# A minibinder against a Paenibacillus DUF2507 protein

The surface in question belongs to a DUF2507 domain-containing protein from Paenibacillus and is built from several helices and neighbouring loops, with aromatic side chains among polar ones. An 80-residue minibinder covers it. Nothing here has been measured: every structure and every change in binding is a model's prediction.

Target sequence: MGNEARLSQNTAILLERARRKGFTDEQLLGIIRSGDVSPLTKVNEEWYTYDDFLTYAAEHGELLEQAVAEGYRITFNTMNGLKIWLETRFGIEEGIDFTRGEGKYTGLTLSEADLEALRSGLAANWVILEEGEASGPKRTVTLSVRALSGLQ

Starting binder: EEEEEEFESEEEREEAKRILLRIVRHLAREHGEDPDRVAEFLSEEETYKKIIELYDNGGSREDILFDLRQEYLEFFRREQ

A model of the two together, with the target as the first chain:
Amino acid sequence: MGNEARLSQNTAILLERARRKGFTDEQLLGIIRSGDVSPLTKVNEEWYTYDDFLTYAAEHGELLEQAVAEGYRITFNTMNGLKIWLETRFGIEEGIDFTRGEGKYTGLTLSEADLEALRSGLAANWVILEEGEASGPKRTVTLSVRALSGLQ
Amino acid sequence: EEEEEEFESEEEREEAKRILLRIVRHLAREHGEDPDRVAEFLSEEETYKKIIELYDNGGSREDILFDLRQEYLEFFRREQ
């Protein structure tokens, strides 16, 4: 059993954005194996460029094939990076599906499947606090910076 | 006594300066910008506080860069 794939928040966001743009796992694996990032650079935007996607991962030991095939955990989330990852990965929006607080995000409502993905991907500098009973197919949680949560 | 407090505060400030300088150089190179213009945006006390806080909580320089890049691009875009 090898180590889980660890990704920087930037790499994780770019990966999930590519999935949102319609890249399948097979297409992503092909790009990673070929070393040719050009299919991804066609979906570059002001905030999200792919020019260094493969070379950054190689230089920092990010296991992109494993991350695509088996999943990943983010190494560290900032407030802004976590917001962007949540919105990109789960198709949700701050102000509608969750609320920003000081060192936390509240009211985050996810399906059980998405909550499991959150548990698997969220960086360890954050904790998930469950806020009560499930209501229908979704649960509401709070995400808090671990240092502020009172948890060890 | 007094030396210990100054040393800790001074050391944190110097580390934040080192991190800031690396971020300034990185952003200027990445976006083809004048380093002095990038530094002008980033040389506020709140930016130093953010760098220290993120670093102390285990964030890498790259994590801090990502966070500040979002704010820098938002600011720079408004000036167009």
């Amino acid at each position: 059993m090898g180590n889980e794939a660890r990704l920087s928040q930037n790499t994780a966001i770019l990966l999930e954005r590519a999935r949102r743009k319609g890249f399948t796992d097979e297409q992503l694996l092909g790009i990673i194996r070929s070393g040719d990032v050009s299919p991804l650079t066609k979906v570059n935007e002001e905030w999200y460029t792919y020019d260094d996607f493969l070379t950054y991962a190689a230089e920092h030991g990010e296991l992109l094939e494993q991350a695509v095939a088996e999943g990943y955990r983010i190494t560290f989330n900032t407030m802004n990076g976590l917001k962007i990852w949540l919105e990109t990965r789960f198709g949700i929006e701050e102000g509608i599906d969750f609320t920003r607080g000081e060192g936390k995000y509240t009211g985050l409502t996810l399906s059980e499947a998405d909550l499991e993905a959150l548990r698997s991907g969220l960086a360890a500098n954050w904790v998930i606090l469950e806020e009560g009973e499930a209501s229908g197919p979704k649960r509401t949680v709070t995400l808090s910076v671990r240092a502020l949560s009172g948890l060890q | 006594e007094e030396e210990e407090e100054e040393f800790e505060s001074e050391e944190e400030r110097e580390e934040a300066k080192r991190i800031l300088l690396r971020i300034v150089r990185h952003l200027a190179r990445e976006h083809g910008e004048d380093p002095d213009r990038v530094a002008e945006f980033l040389s506020e006390e709140e930016t130093y506080k953010k760098i220290i806080e993120l670093y102390d909580n285990g964030g890498s320089r790259e994590d801090i860069l990502f966070d500040l890049r979002q704010e820098y691009l938002e600011f720079f875009r408004r000036e167009q």

At the outset, the binder's fourth helix lies across the target's Asn10, Ile13, Trp47, Tyr56, Asn80 and Ile84, while its third helix meets the loop bearing Phe76 and Thr78. Every replacement is in the binder. Each mutant is made from, and compared with, the best design so far, called the incumbent.

## The Phe76–Thr78 loop and Trp47

The binder's Leu54, in the third helix, rests on the target's Phe76 and Thr78, and its Arg69, in the fourth, grazes the target's Trp47. Is the L54M, R69L mutant expected to keep, gain or lose binding?

It is likely to lose binding, and no reliable pose emerges. Methionine is more flexible than leucine, while leucine lacks arginine's charge and hydrogen-bond donors. Either change could be responsible.

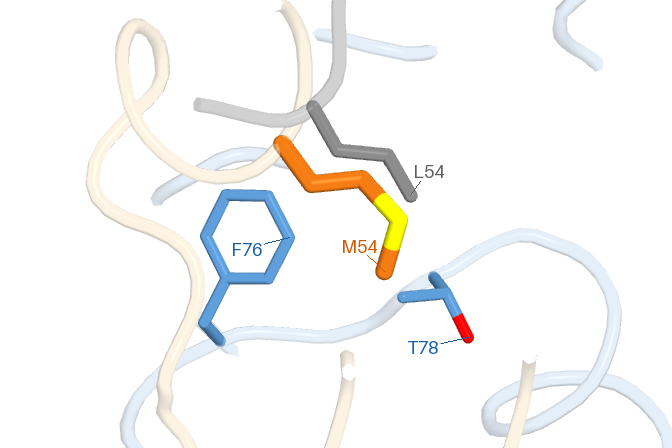
L54M is overlaid on the earlier pose near the target's Phe76 and Thr78, with the old side chain gray, the new one orange and target residues blue. The close-ups each come from a single predicted structure, whose polar contacts are dashed; the description keeps to bonds found in a majority of the models.

The binder's Glu4 and Glu30 make no lasting contact, whereas its Asn57 lies against the target's Phe76. Is predicted binding tighter or looser after E4L, E30K and N57Q?

Tighter, and this mutant becomes the incumbent. Gln57 still lies against Phe76, and the other two positions remain off the interface. The longer amide may fit the ring better, but removing two negative charges could also matter.

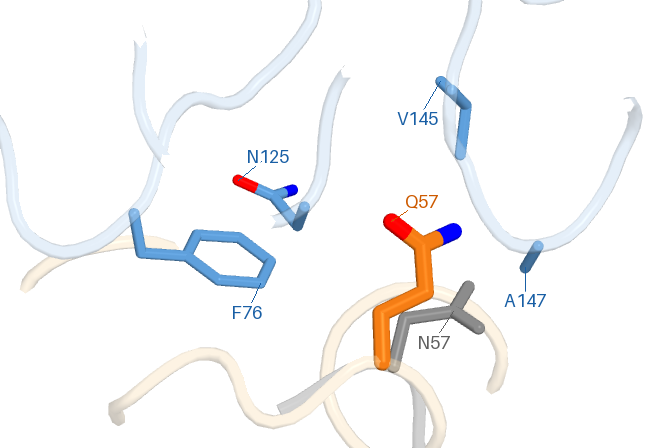
N57Q is shown with the target's Phe76, Asn125, Val145 and Ala147.

Gly59, in a binder loop, skims the target's Phe76, and the binder's Arg69 now leans on the target's Trp47. Is it true or false that the G59H, R69F mutant and the incumbent are predicted to bind about equally?

False; the mutant fares far worse, with no dependable pose. Histidine may crowd the loop, or phenylalanine may be a poor substitute for a flexible cation beside the tryptophan ring.

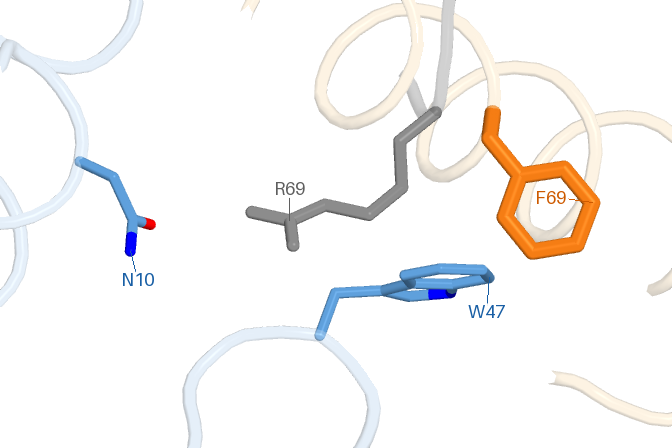
R69F is overlaid on the earlier pose beside the target's Asn10 and Trp47.

The binder's Asp67, in the fourth helix, hydrogen-bonds to the target's Thr78 and the backbone of Asn80. Is D67H, paired with R69W at the contact with the target's Trp47, predicted to be beneficial, detrimental or neutral?

Strongly detrimental, and the binder cannot be placed with confidence. Histidine may disrupt the aspartate's hydrogen bonds. This is also the third setback involving a hydrophobic replacement of Arg69, though each has had a companion change.

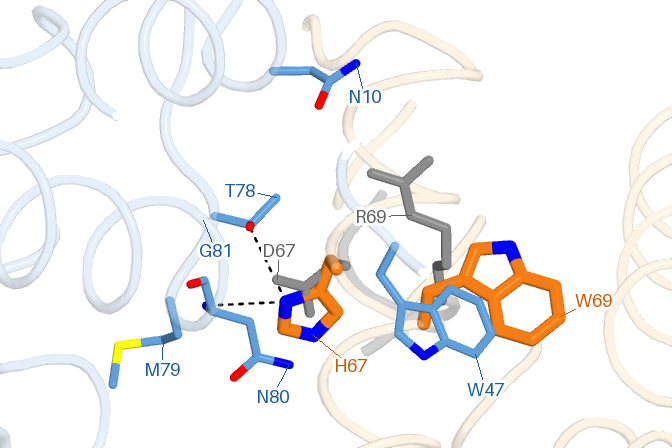
D67H and R69W appear with the target's Asn10, Trp47, Thr78, Met79, Asn80 and Gly81.

The binder's loop residue Glu44 has no regular partner, and its Gly59 only skims the target's Phe76. Would E44R with G59A leave predicted binding unaffected?

No, it rises, and both replacements pass into the new incumbent. Ala59 settles against Phe76, while Arg44 stays clear of the target. A methyl group plausibly fills a small gap that might not admit histidine, although the charge reversal may contribute.

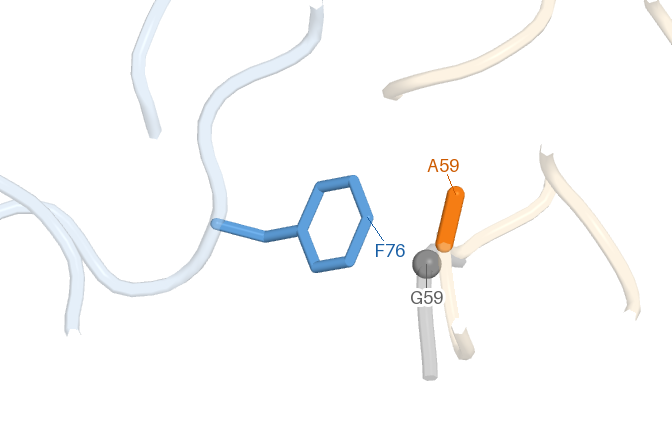
G59A is shown beside the target's Phe76.

## Around Tyr56, Thr78 and Asn80

The binder's Glu2 is off the interface, and its Glu62, early in the fourth helix, brushes the target's Tyr56. Should we expect E2K with E62K to keep, gain or lose binding?

Binding is likely to stay about the same, so the incumbent remains. Lys62 lies along Tyr56, and Lys2 finds no partner. Charge alone seems not to decide what suits position 62.

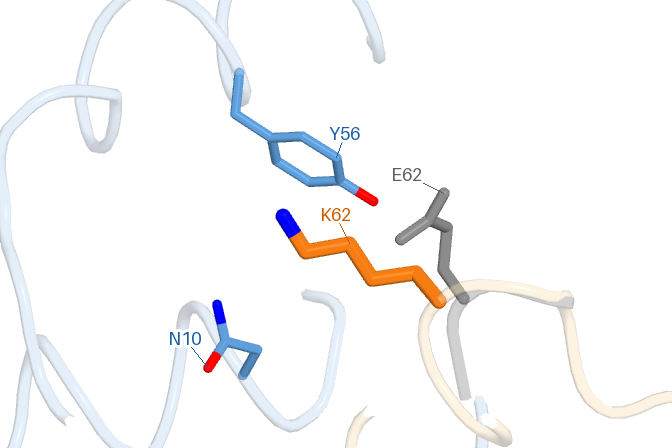
E62K is shown with the target's Asn10 and Tyr56.

The binder's Leu27, in the first helix, touches the target's Trp47, while its Leu54 and Gln57 touch the target's Thr78 and Phe76, respectively. Do L27M, L54I and Q57N make modelled binding tighter or looser?

Much looser, with no trustworthy pose. Isoleucine branches close to the backbone and may fit poorly where leucine sits. The return to Asn57 and the methionine could also cost something, so no single cause stands out.

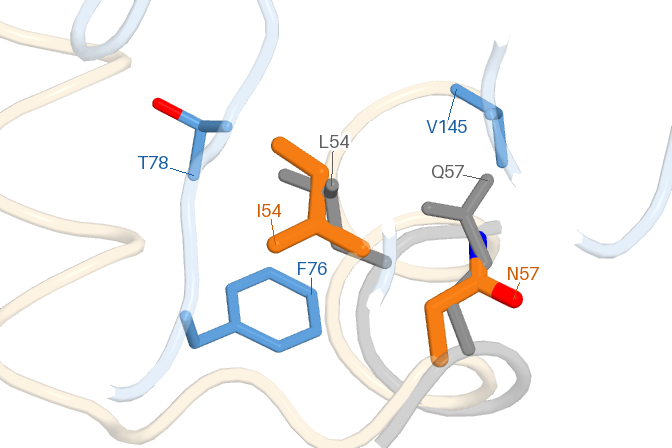
Q57N and L54I appear with the target's Phe76, Thr78 and Val145.

The binder's His26 and Glu62 lightly touch the target's Trp47 and Tyr56, respectively, and its Gln70 lies against the target's Asn80. Is it true or false that H26Y, E62R and Q70E together leave predicted binding about equal to the incumbent's?

False; it is far worse. Yet Tyr26 rests on Trp47, Glu70 meets Asn80 and Ile84, and Arg62 contacts Asn10 and Tyr56 and forms a salt bridge with the target's Asp52. These added contacts do not explain the loss, though placing a charge against hydrophobic Ile84 may be costly.

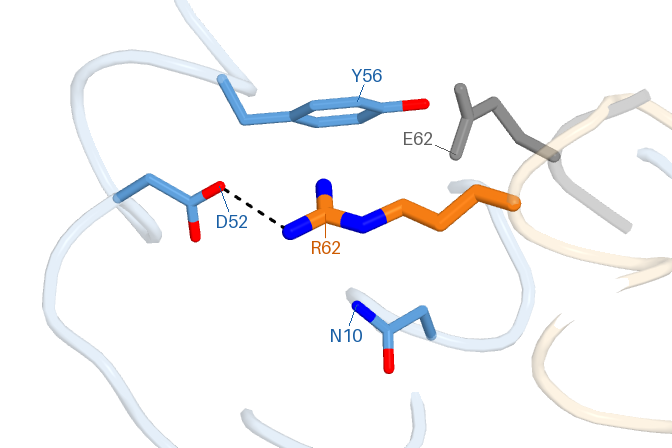
E62R is shown with the target's Asn10, Asp52 and Tyr56.

The binder's Leu54 covers the target's Thr78, and its Asp67 hydrogen-bonds to both Thr78 and Asn80. Which word fits the predicted effect of L54N with D67H: beneficial, detrimental or neutral?

Detrimental. Asn54 only grazes Phe76 and Thr78. His67 keeps the backbone bonds with Asn80 and reaches the target's Met79, but loses the other hydrogen bonds to Thr78 and Asn80. A new backbone bond from the binder's Asp63 to the target's Gln9 apparently cannot make up for poorer packing and fewer bonds around Thr78.

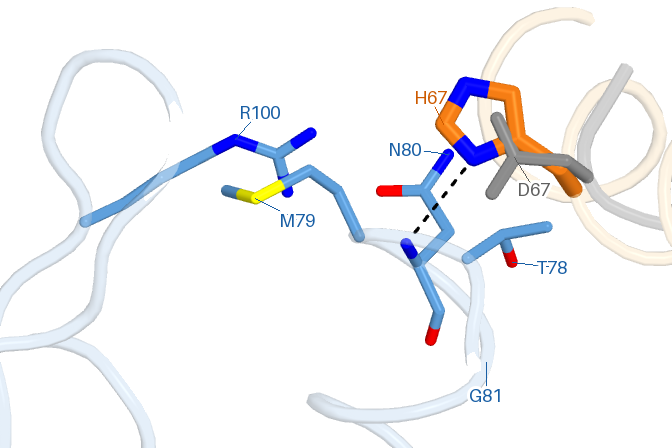
D67H is shown with the target's Thr78, Met79, Asn80, Gly81 and Arg100.

## The aromatic edges and the Ile13–Ile84 patch

The binder's His26 just reaches the target's Trp47, and its loop residue Gly58 just reaches the target's Phe76. Is it true that H26F with G58I would leave modelled binding unaffected?

No, it drops sharply, and no convincing pose remains. The loop may need glycine's backbone freedom or lack room for isoleucine. However, both mutants with a larger ring at position 26 have fared badly, so that replacement is also suspect.

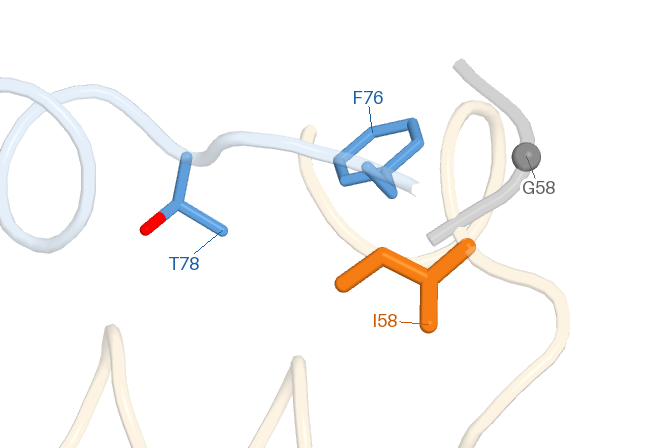
G58I is overlaid on the earlier pose near the target's Phe76 and Thr78.

The binder's Phe66 sits among the target's Asn10, Ile13, Gly81 and Ile84, its His31 touches the target's Trp47, and its Glu2 has no partner. Is the E2A, H31F, F66W mutant likely to keep, gain or lose binding?

It is predicted to lose binding. Trp66 adds contacts with Gln9 and Asn80 and a hydrogen bond to Asn10, but Phe31 and the binder's Leu27 lose touch with Trp47, and Asp67 gives up a backbone bond to Asn80. The bigger ring may shift the binder, or Phe31 may disturb the first helix.

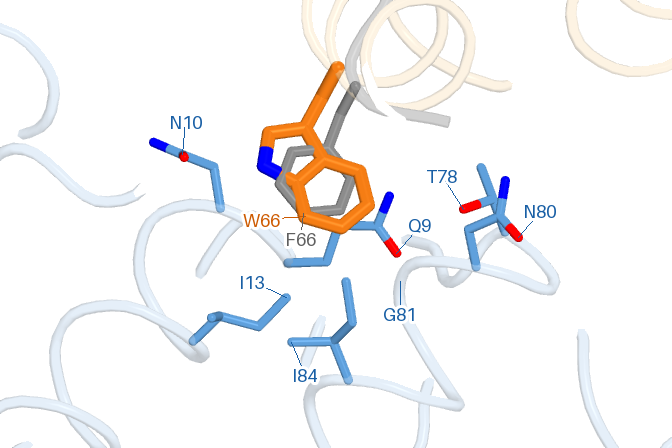
F66W appears with the target's Gln9, Asn10, Ile13, Thr78, Asn80, Gly81 and Ile84.

Glu33, in a binder loop, lies against the target's Trp47 and close to the like charge of its Glu46. Is binding expected to be tighter or looser after E33Y?

Looser. Tyr33 holds no lasting contact. Although the binder's Phe66 gains the target's Gln9, Leu27 leaves Trp47, and Gln70 and Glu71 lose their contacts with the target's Asn80. The seating of the binder seems to matter more than relief from one charge repulsion.

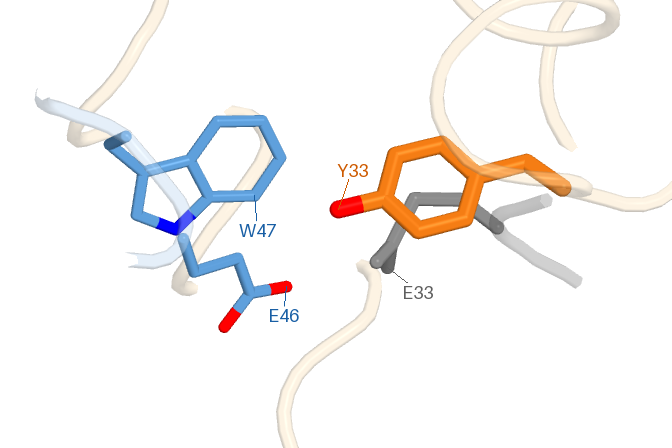
E33Y is shown with the target's Glu46 and Trp47.

The binder's Glu62 brushes the target's Tyr56, and its Leu73, farther along the fourth helix, rests on the target's Trp47. Is it true or false that the E62Q, L73I mutant and the incumbent are predicted to bind about equally?

True, and the incumbent stays. Gln62 lies against Tyr56, and Ile73 keeps the Trp47 contact. The tryptophan appears to accept either aliphatic shape here.

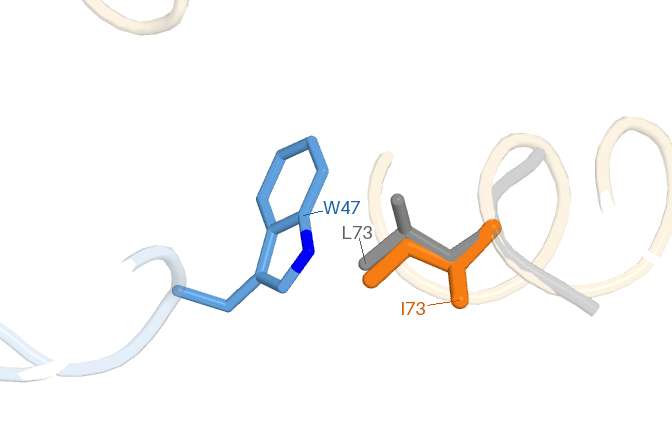
L73I is shown beside the target's Trp47.

## Thr78, Asn80 and their neighbours

The binder's Leu54 lies over the target's Thr78. Is L54K, on its own, predicted to be beneficial, detrimental or neutral?

Severely detrimental, leaving no reliable pose. Lysine probably puts a charge where nonpolar packing is needed. Since the mutants carrying methionine, isoleucine and asparagine here also lose ground, leucine's particular shape may matter too.

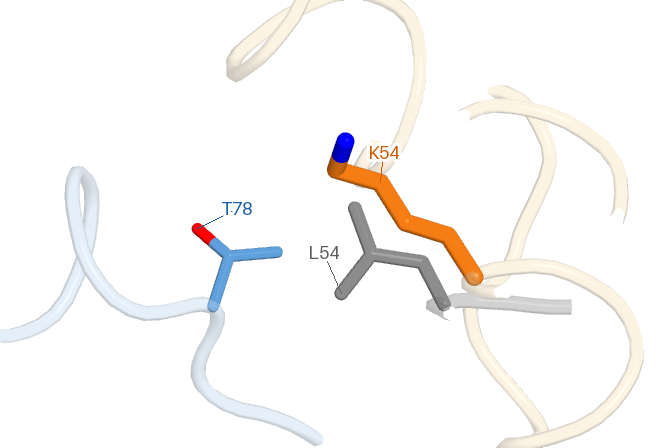
L54K is shown beside the target's Thr78.

The binder's Glu71, in the fourth helix, hydrogen-bonds to the target's Asn80 and forms a salt bridge with its Arg100. Would E71D leave predicted binding unaffected?

No, it improves, making this mutant the incumbent. Asp71 keeps the bond to Asn80, although the salt bridge disappears, as does one of Asp67's bonds to Asn80. The contacts alone do not explain the gain; perhaps a shorter side chain gives up less freedom on binding.

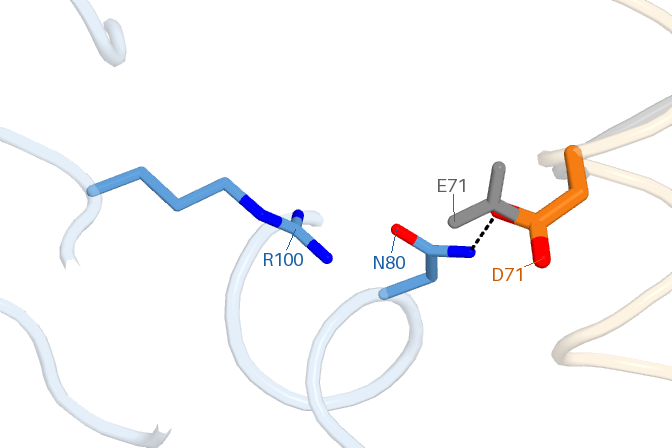
E71D is shown with the target's Asn80 and Arg100.

The binder's Glu62 now lies against the target's Tyr56, and the binder's own Phe76 has no lasting contact. Is E62D with F76R expected to keep, gain or lose binding?

It is likely to gain binding, and both replacements enter the incumbent. Asp62 hydrogen-bonds to Tyr56, Arg76 grazes the target's Trp47, and the binder's Phe66 picks up the target's Tyr48. The short carboxylate may be well placed for the tyrosine hydroxyl, but its share cannot be separated from that of Arg76.

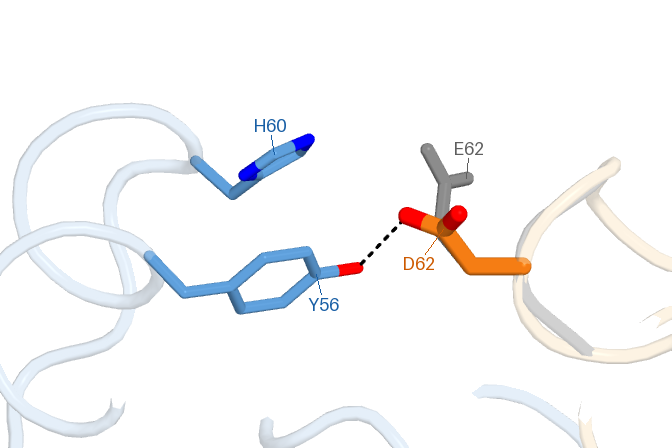
E62D is shown with the target's Tyr56 and His60.

The binder's Gln70 touches the target's Asn80 and Ile84, while its Glu14 is off the interface. Do E14A and Q70F tighten or loosen modelled binding?

They loosen it. Phe70 keeps both contacts and adds the target's Tyr48, but Phe66 loses Tyr48, and Arg69 loses a hydrogen bond to the backbone of the target's Trp47. The new ring may displace its neighbours, though an effect of Ala14 is not excluded.

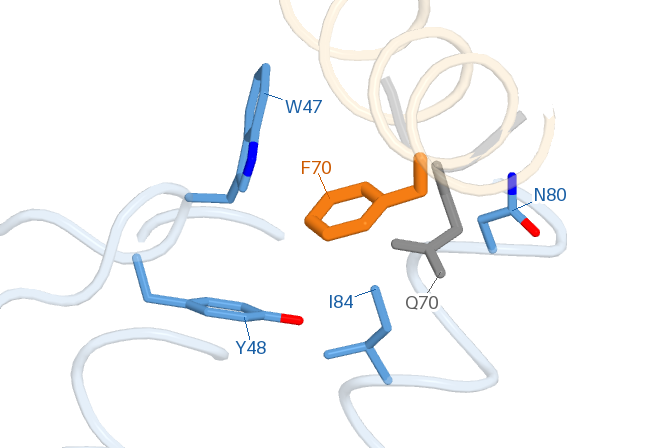
Q70F appears with the target's Trp47, Tyr48, Asn80 and Ile84.

The binder's Phe66 contacts the target's Asn10, Ile13, Tyr48, Gly81 and Ile84. Is it true or false that the F66I mutant is predicted to bind about as well as the incumbent?

True, so the incumbent stands. Ile66 retains only the Asn10 contact, and why so much lost packing costs so little is unexplained. A residue with many neighbours is not necessarily indispensable.

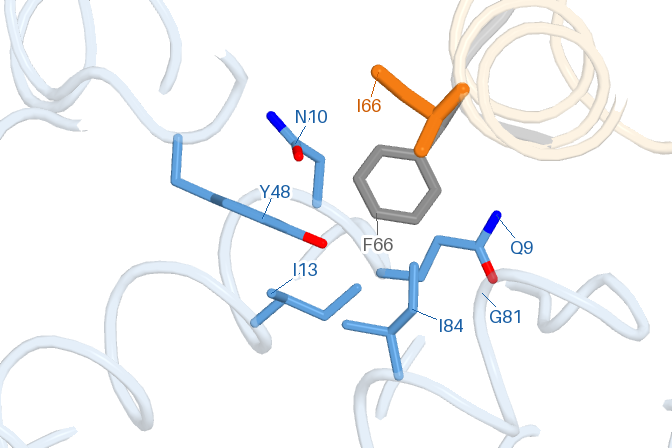
F66I is shown with the target's Gln9, Asn10, Ile13, Tyr48, Gly81 and Ile84.

## The whole interface

The best design carries E4L, E30K, E44R, N57Q, G59A, E62D, E71D and F76R. It is predicted to bind far better than the starting binder, and its interface is modelled with confidence.

Its sequence: EEELEEFESEEEREEAKRILLRIVRHLARKHGEDPDRVAEFLSREETYKKIIELYDQGASRDDILFDLRQDYLEFRRREQ

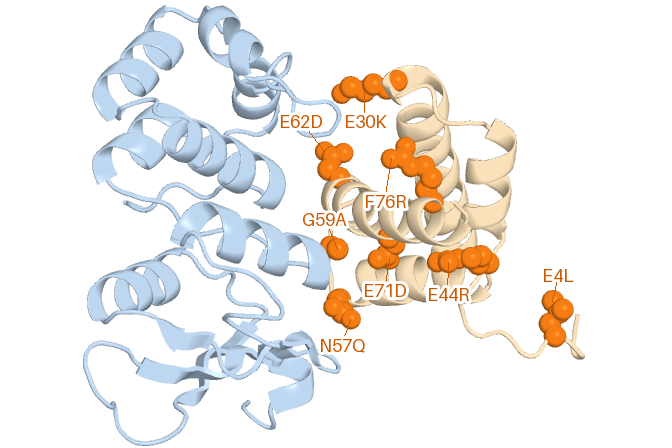
The complete complex shows the target in pale blue and the binder in pale orange, with side chains that differ from the start as orange spheres.

What does this target want from a binder? Along its Phe76–Thr78 loop, the predictions favor leucine at binder position 54, glutamine at 57 and small residues at 58 and 59. Its Thr78, Asn80 and Tyr56 suit short hydrogen-bond acceptors, supplied by Asp67, Asp71 and Asp62, with polar Gln70 alongside. Its Trp47 is best served by the binder's Leu27, His31, Glu33 and Arg69, plus leucine or isoleucine at 73. The patch around its Ile13 and Ile84 takes phenylalanine at 66, though isoleucine does about as well.

The predictions argue against lysine at 54 and tyrosine at 33, each tested alone. Less directly, they discourage hydrophobic replacements of Arg69, bulk at 58 or 59, and larger rings at 26, 31, 66 or 70. They favor modest adjustments that preserve the binder's seating over bigger side chains that merely add contacts.